A surface on which nonpolar side chains lie among arginines poses a mixed chemical problem: a binder must shield the former from water without stranding the charges of the latter. The site examined here, on a bacterial histidine kinase, was such a surface, assembled from helices, strands and loops.

The target sequence, possibly a single domain of the kinase, was: MEIARFSERFVRDAPDAIIYADAQGLIQFWNRSAERIFGFSEAEALGKTLDIIIPESLRGRHWQGYRATMQTGNTRYGVGETLAVPAMRKDRQRISIEFTILPFRDDAGRMVGIAAILRDVTARFEETRALRRQLAQGSTPPPAPAAG

The starting design, a 74-residue minibinder of three helices, was: SLEEERREVLEEMEDQFESARRILRRRGGPRADRGLRELDDAEREFEEKLRETDDPEEAEALGLQLIFLIIFNN

In silico complex, binder last:
């Protein structure tokens, strides 16, 4: 009983974004951190598809993969694997996220949805670029005005 | 400069494509072999976009999304 209340509160208040989409790709859960990181309120996100955070040019390929995963129940992504990918905020700002996924199944073993835990890693990417520039400048003269 | 931005993006994406290849090699099997070929194609598509664009971050976004989709589907 008390552990169930802990789990609900932990998921809602976790510092990482936690989202859940059903078998049709409709968002069914959008925690406080998802609101902060992506800029959409829970009310705005619930019932929408993940299109709201996916760059438009890649939506077609995304949904082809999503549907295939729901039909086969097969995905190997997310277990011990993290990739940094771009995503879009409500204000159209691009951010970098890392995430893992958890497939959800009903009692009969059928896929009913996919949960994701997402982290905003934009600051880390920006810091890494800034450090690379500083190291390059420290070991070479400032960039010449020649063709860039 | 634009040339410097292209160089930085290329270096970052070379690491990302290699990390993705390591994931697929660990998985192994016919799906992983297909995924490795798809990564080769995706890297060429990314490199072509990087040469054509005035916004190297746009090419980076394409490359990262292609990698994710390939890993997710294979």
């Amino acid at each position: 009983m008390e552990i169930a209340r802990f789990s609900e509160r932990f998921v809602r208040d976790a510092p990482d974004a936690i989202i859940y989409a059903d078998a049709q790709g409709l968002i069914q859960f959008w925690n406080r951190s998802a609101e902060r990181i992506f800029g959409f309120s829970e009310a705005e996100a619930l019932g929408k598809t993940l299109d709201i955070i996916i760059p438009e040019s890649l939506r077609g390929r995304h949904w082809q993969g999503y549907r295939a995963t729901m039909q086969t129940g097969n995905t190997r992504y997310g277990v011990g694997e993290t990739l940094a990918v771009p995503a879009m905020r409500k204000d159209r700002q691009r951010i970098s996220i890392e995430f893992t996924i958890l497939p959800f199944r009903d009692d009969a073993g059928r896929m009913v949805g996919i949960a994701a835990i997402l982290r905003d890693v934009t600051a880390r990417f920006e810091e890494t670029r800034a450090l690379r520039r500083q190291l390059a400048q420290g070991s070479t003269p400032p960039p010449a005005p020649a063709a860039g | 400069s634009l040339e410097e931005e292209r160089r930085e993006v290329l270096e970052e994406m070379e690491d990302q494509f290699e990390s993705a290849r390591r994931i697929l090699r660990r998985r192994g099997g016919p799906r992983a072999d297909r995924g490795l070929r798809e990564l080769d194609d995706a890297e060429r598509e990314f490199e072509e976009k990087l040469r054509e664009t005035d916004d190297p971050e746009e090419a980076e976004a394409l490359g990262l999304q292609l990698i994710f989709l390939i890993i997710f589907n294979n």

Binding was never measured, and every structure and outcome described here came from computational prediction. Each step changed the working design, the best binder up to that point, and was judged against it.

## Step 1: position 73

Asparagine 73, which grazed target Gly65 from the end of the binder's third helix, was changed to aspartate. With this change, the complex was predicted to form far less readily, and the variant was set aside. It could not be placed reliably on the target, and so faint an original contact did not explain the loss.

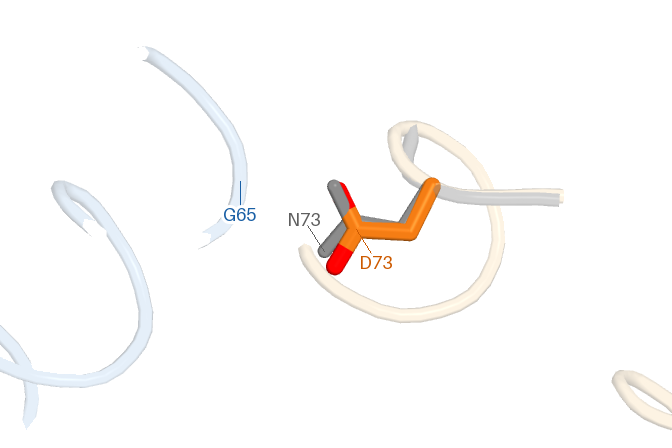
Asparagine 73 to aspartate, overlaid on the earlier pose near target Gly65, with the old side chain gray, the new one orange and the target blue. Only one of the repeated predictions is pictured each time, with dashes for its possible hydrogen bonds; the description keeps to bonds found in a majority of the models.

## Step 2: position 19

Serine 19, in the first helix and without a stable target contact, was changed to lysine. This variant's predicted binding was stronger than that of the working design, which it replaced. The lysine found no lasting partner either, although binder Phe68 now met target Leu83. Lysine favors helices more than serine does, so the benefit may have been indirect.

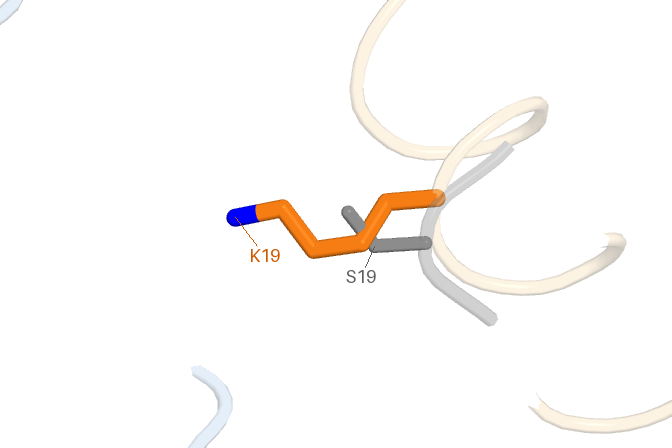
Serine 19 to lysine, with no target residue near enough to be drawn.

## Step 3: positions 64 and 69

In the third helix, leucine 64 was changed to tyrosine and leucine 69 to glutamate. The former had brushed target Ala84, Pro86 and Phe125, while the latter lay against target Arg61. With both changes, the modelled binder held the target less firmly, and neither was kept. The tyrosine hydrogen-bonded to the target's Ala84 backbone, but the glutamate only grazed target Gln64. Lost packing around Arg61 may have outweighed the new bond.

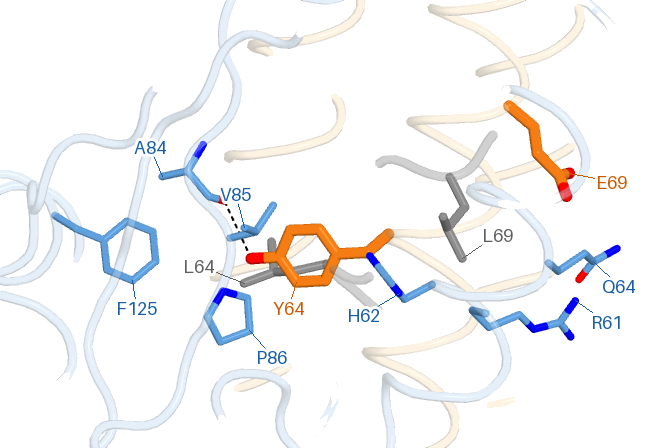
Leucine 64 to tyrosine and leucine 69 to glutamate, near target Arg61, Gln64, Ala84 and Pro86.

## Step 4: positions 8 and 61

Glutamate 8, salt-bridged from the first helix to target Arg133, was changed to arginine, and alanine 61, resting on target Pro86, to serine. In this variant, predicted recognition of the target was far poorer, and the working design stood. The serine still met Pro86, whereas the arginine set a positive charge beside Arg133. Repulsion was the likelier cause, although the changes were not separated.

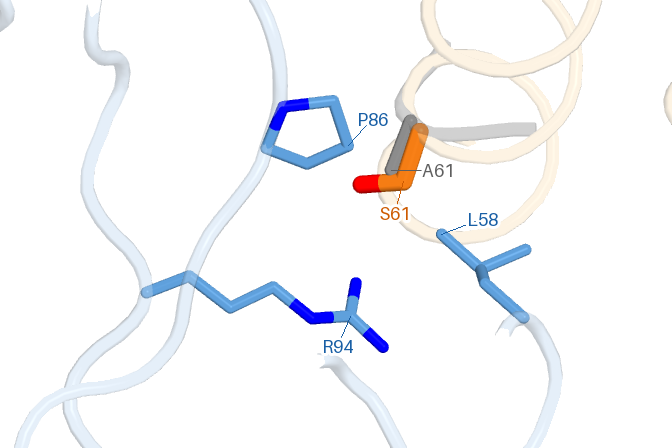
Alanine 61 to serine, near target Leu58, Pro86 and Arg94.

## Step 5: positions 14 and 68

Glutamate 14, which had no regular target partner, was changed to arginine, and phenylalanine 68 to proline. The ring had sat among target Tyr77, Leu83, Val85 and Phe99. The pair seemed to hurt predicted binding severely and was discarded. No dependable complex emerged, plausibly because proline both removed the ring and disrupted the third helix.

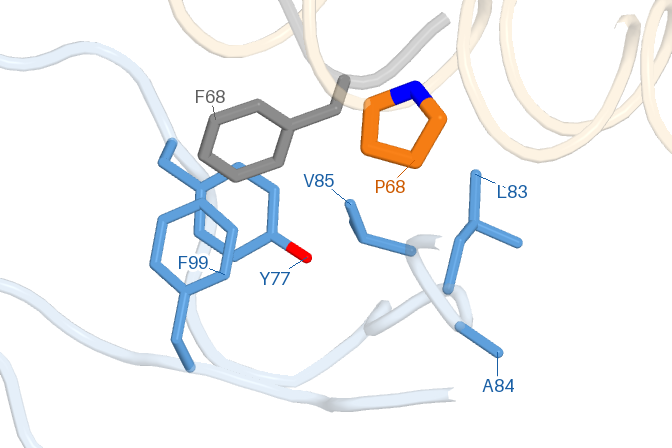
Phenylalanine 68 to proline, among target Tyr77, Leu83, Val85 and Phe99.

## Step 6: position 27

Arginine 27, in the first helix, was changed to phenylalanine. It had formed a salt bridge with target Glu81 and lain against the like-charged target Arg76, hydrogen-bonding to its backbone. The computed outcome for engagement was essentially no change, so arginine stayed. Phenylalanine also leaned on Arg76, with a backbone hydrogen bond. Relief of repulsion may have offset the lost salt bridge.

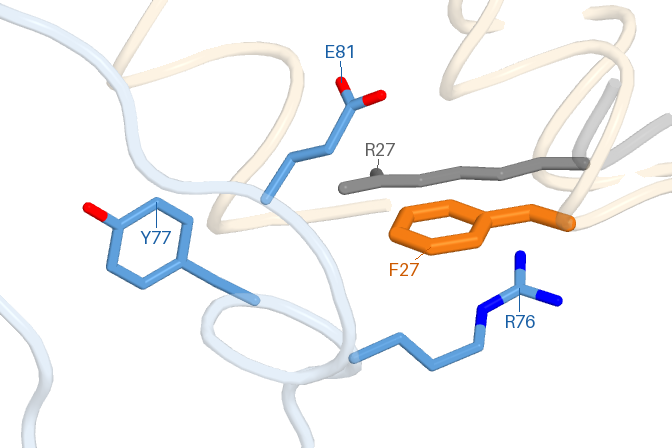
Arginine 27 to phenylalanine, beside target Arg76, Tyr77 and Glu81.

## Step 7: position 68

Phenylalanine 68, nestled among target Tyr77, Leu83, Val85 and Phe99, was changed to methionine. Once the binder underwent this change, its complex was expected to form less readily, and phenylalanine was retained. Methionine reached only Val85 and Phe99, suggesting that a slender chain covered this nonpolar patch less well than a broad ring.

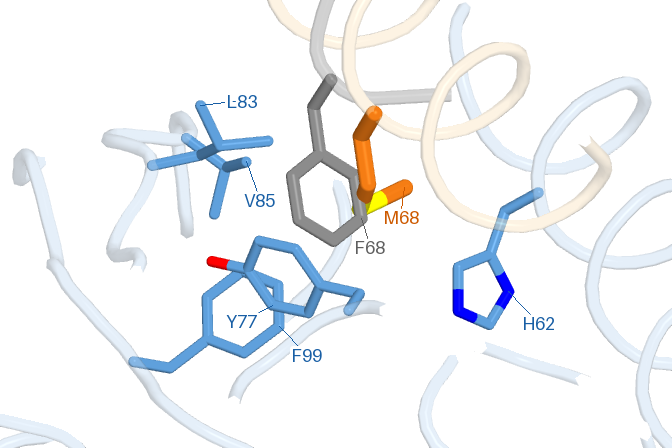
Phenylalanine 68 to methionine, among target Tyr77, Leu83, Val85 and Phe99.

## Step 8: positions 27 and 62

Arginine 27, the partner of target Arg76 and Glu81, was changed to leucine, and leucine 62, lightly touching target Leu58 and Arg61, to serine. This variant's binding was computed to be weaker, and it was dropped. The new leucine met Arg76 without a hydrogen bond or salt bridge, and the serine remained peripheral. Either the lost polar contacts or a less stable third helix could have been responsible.

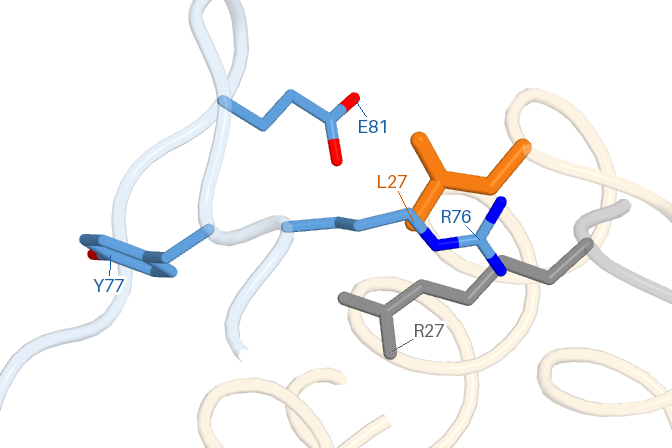
Arginine 27 to leucine, beside target Arg76, Tyr77 and Glu81.

## Step 9: positions 67 and 71

Isoleucine 67 was changed to threonine and isoleucine 71 to valine. Both had faced target Leu83 from the third helix, the former only marginally. With these changes, the binder held the target more firmly in the prediction and became the working design. Valine contacted target Tyr77 as well as Leu83, while threonine stayed marginal. Binder Gln16 and Ile23 also reached Leu83, and Gln16 hydrogen-bonded to the target's Ala84 backbone. The smaller side chains may together have let the first helix settle closer.

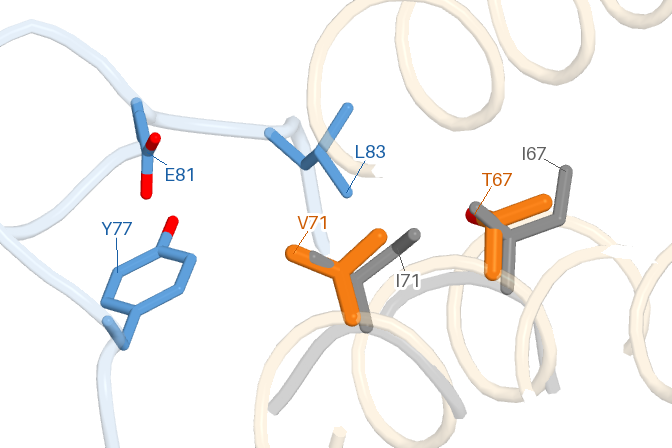
Isoleucine 67 to threonine and isoleucine 71 to valine, near target Tyr77, Glu81 and Leu83.

## Step 10: position 45

Glutamate 45, which formed a salt bridge from the second helix to target Arg61, was changed to tyrosine. In this variant, modelled recognition was far poorer than in the working design, which was kept. Tyrosine made no persistent target contact, implying that a neutral ring could not replace the charge pairing.

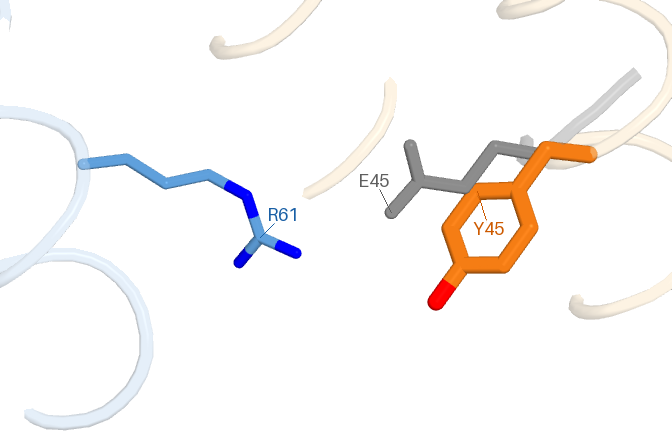
Glutamate 45 to tyrosine, near target Arg61.

## Step 11: positions 27 and 60

Arginine 27 and glutamate 60 were each changed to serine. The arginine had engaged target Arg76 and Glu81, and the glutamate had paired with target Arg129. The changes seemed to hurt greatly in the prediction and were not adopted. Binder Ser27 hydrogen-bonded to Arg76 and Ser60 scarcely reached Arg129. The lost salt bridges or weakened helices may have been responsible, although binder Glu57 took up pairing with Arg129.

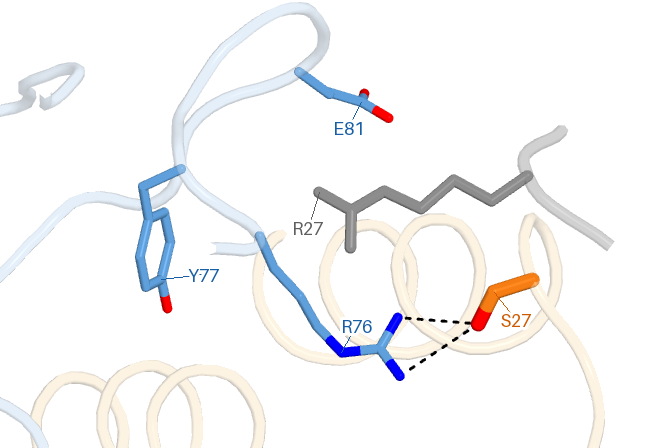
Arginine 27 to serine, beside target Arg76, Tyr77 and Glu81.

## Step 12: positions 69 and 74

Leucine 69, lying against target Arg61, was changed to tyrosine, and the terminal asparagine 74, which had a backbone hydrogen bond with target Arg76, to alanine. The predicted outcome for engagement was a large loss, and both were rejected. Tyrosine spread across target Leu58, Arg61, His62 and Val85, while alanine made no stable contact. Binder Gln65 and Leu66 lost interactions, hinting at crowding by the ring, though the released terminus may also have mattered.

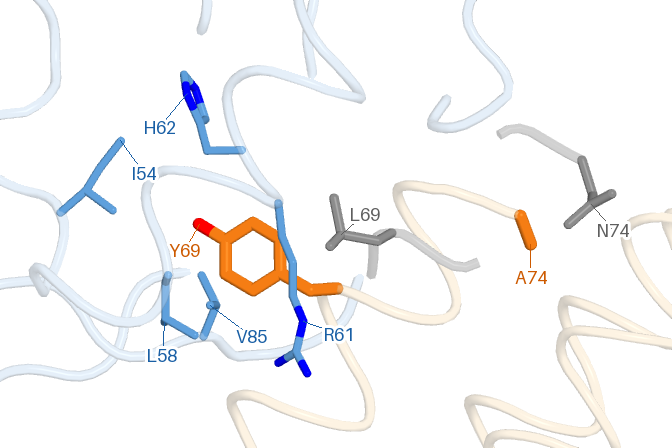
Leucine 69 to tyrosine and asparagine 74 to alanine, with target Leu58, Arg61, His62 and Val85.

## Step 13: position 27

Arginine 27, still engaging target Arg76 and Glu81, was changed to methionine. The complex was predicted to form about as readily, and the working design stood. Like phenylalanine, methionine lay against Arg76 with a backbone hydrogen bond, again suggesting that the salt bridge to Glu81 was dispensable.

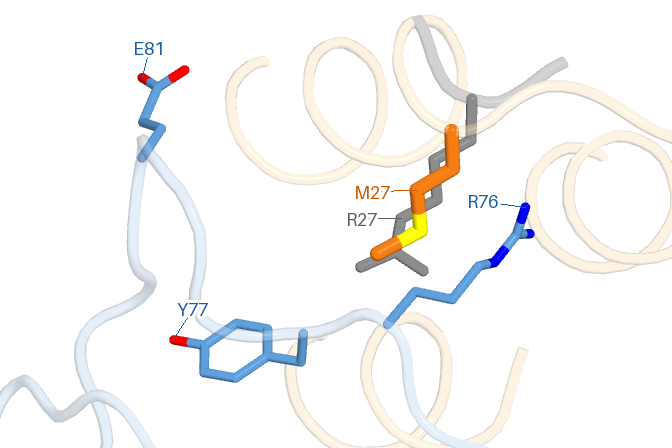
Arginine 27 to methionine, beside target Arg76, Tyr77 and Glu81.

## Step 14: positions 61 and 65

Alanine 61, on target Pro86, was changed to glutamate, and glutamine 65, which touched target Leu58 and hydrogen-bonded to its backbone, to alanine. Modelled binding of this variant was weaker, so it was not carried forward. Glutamate gained a salt bridge with target Arg94 and a hydrogen bond with target Ser57, but alanine only skimmed target Leu58 and Arg61. The new polar contacts apparently failed to repay the close fit surrendered.

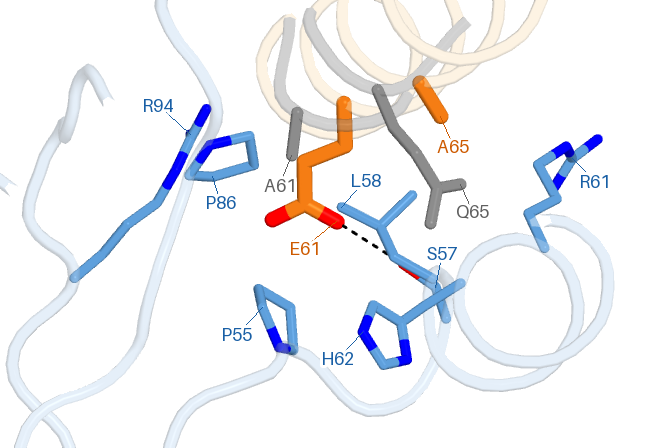
Alanine 61 to glutamate and glutamine 65 to alanine, near target Ser57, Leu58, Pro86 and Arg94.

## Step 15: positions 19 and 31

Lysine 19 was changed to tyrosine and arginine 31 to aspartate. By now the lysine touched target Leu83 and hydrogen-bonded to the Thr82 backbone, while the arginine lay against target Arg76 and bonded to the target's Asn74 backbone. With these changes, the binder was predicted to hold the target less firmly, and neither was kept. Tyrosine retained only Leu83, aspartate had no firm partner, and binder Gln16 lost its contacts. Forfeited bonds to the target backbone offered a plausible reason.

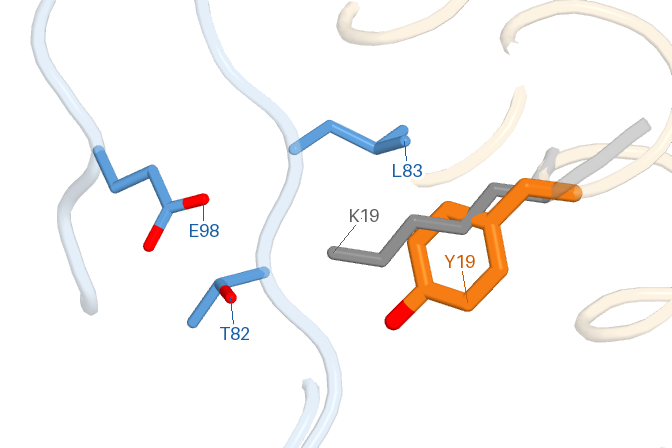
Lysine 19 to tyrosine, near target Thr82, Leu83 and Glu98.

## Step 16: position 68

Phenylalanine 68, then contacting target Tyr77, Val85 and Phe99, was changed to proline on its own. In this variant, computed recognition was far poorer, and phenylalanine stayed. As in step 5, no reliable arrangement was found. Proline alone thus sufficed, probably by distorting the helix and vacating the nonpolar patch.

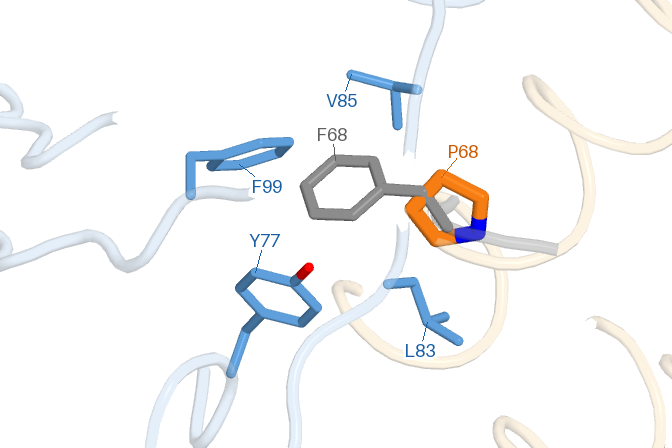
Phenylalanine 68 to proline, with target Tyr77, Leu83, Val85 and Phe99.

## Step 17: positions 64 and 72

Leucine 64 and phenylalanine 72 were each changed to methionine. The leucine had rested on target Pro86, and the phenylalanine on target Thr69, Thr75, Tyr77 and Ile101. The pair seemed to help predicted binding and entered the working design. Binder Met64 extended to target Ala84 and Phe125, while Met72 preserved the ring's contacts and a backbone hydrogen bond to Thr75. Longer reach at position 64 may have contributed, but neither change was tested alone.

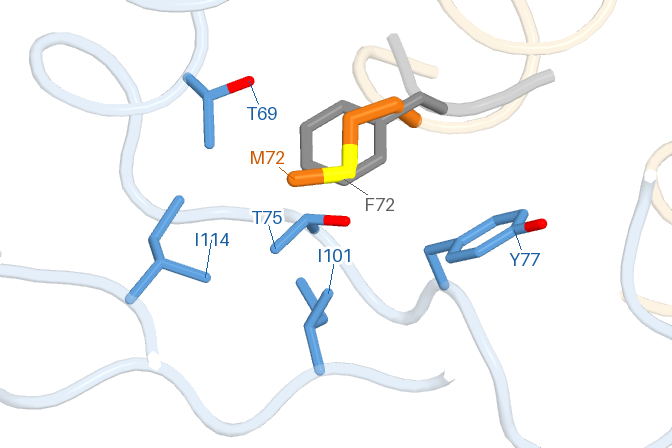
Phenylalanine 72 to methionine, among target Thr69, Thr75, Tyr77 and Ile101.

## Step 18: positions 19 and 64

Lysine 19 was changed to arginine and methionine 64 to glutamine. On the target, the lysine had touched Glu81 and Leu83, bonded to Thr82 and paired with Glu98, while the methionine spanned Ala84, Pro86 and Phe125. The expected outcome for engagement was no appreciable change, and the working design remained. Arginine kept the links to Thr82 and Glu98, and glutamine still covered Ala84 and Pro86, so long, flexible substitutes appeared adequate.

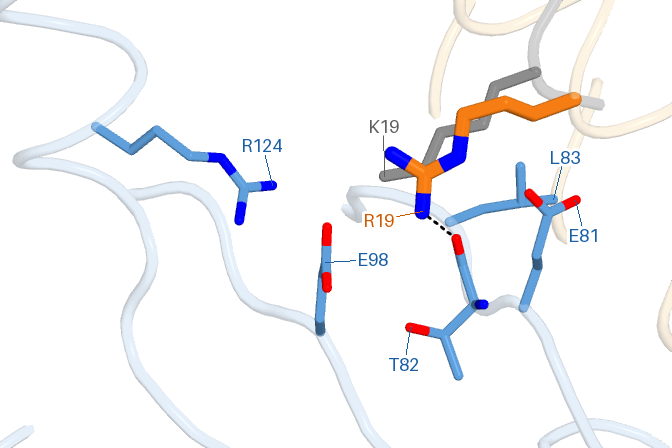
Lysine 19 to arginine, near target Glu81, Thr82, Leu83, Glu98 and Arg124.

## Step 19: position 64

Methionine 64, in contact with target Ala84, Pro86 and Phe125, was changed to isoleucine. The complex was then predicted to form less readily, and methionine was retained. Isoleucine met only target Val85 and Pro86, and binder Gln16 ceased to lie against target Leu83. Since the glutamine variant had tolerated losing Phe125, the short, branched shape and its failure to reach Ala84 were likelier causes.

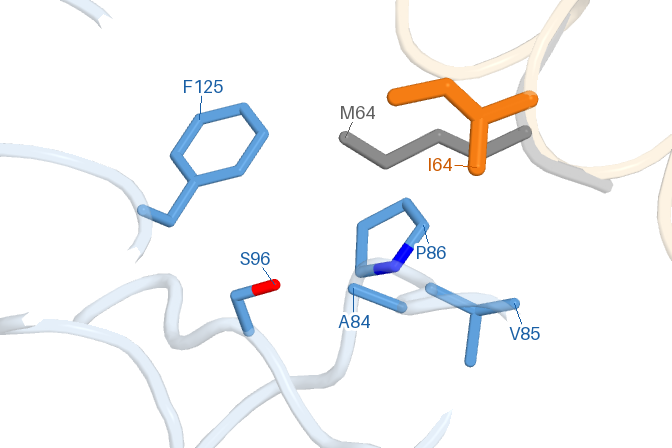
Methionine 64 to isoleucine, near target Ala84, Val85, Pro86 and Phe125.

## The resulting interface

The best design ranked far above the start in predicted binding. It combined serine 19 to lysine, leucine 64 to methionine, isoleucine 67 to threonine, isoleucine 71 to valine and phenylalanine 72 to methionine.

Its sequence was: SLEEERREVLEEMEDQFEKARRILRRRGGPRADRGLRELDDAEREFEEKLRETDDPEEAEALGMQLTFLIVMNN

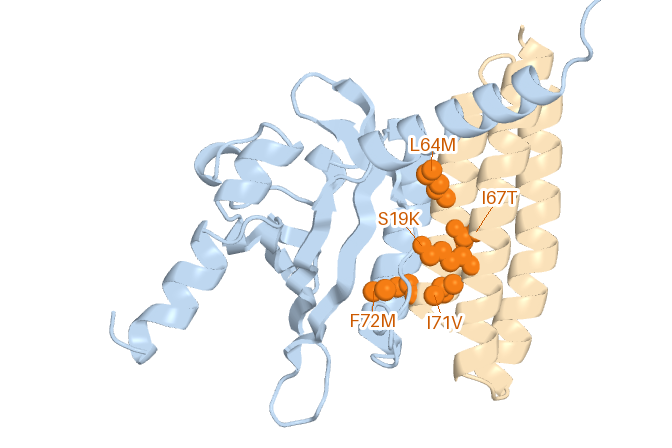
The final complex, with the target pale blue, the binder pale orange and the side chains that differ from the start as orange spheres.

The predictions favored a largely nonpolar face on the binder's third helix, centered on an aromatic Phe68 against target Tyr77, Val85 and Phe99. Around it they preferred flexible methionines at 64 and 72 and the smaller Thr67 and Val71, each supported as a pair. Binder Ala61, Gln65 and Leu69 completed this face, although they were only replaced alongside other changes.

At the rim, the predictions favored acidic residues facing target arginines, most clearly binder Glu45 opposite Arg61, and probably Glu8 opposite Arg133 and Glu60 opposite Arg129. A long basic side chain suited binder position 19, while position 27 accepted arginine, phenylalanine or methionine. The changes to avoid were proline or methionine at 68, aspartate at 73, tyrosine at 45 and isoleucine at 64, and, less certainly, a positive charge at 8 or a bulky or acidic residue at 69.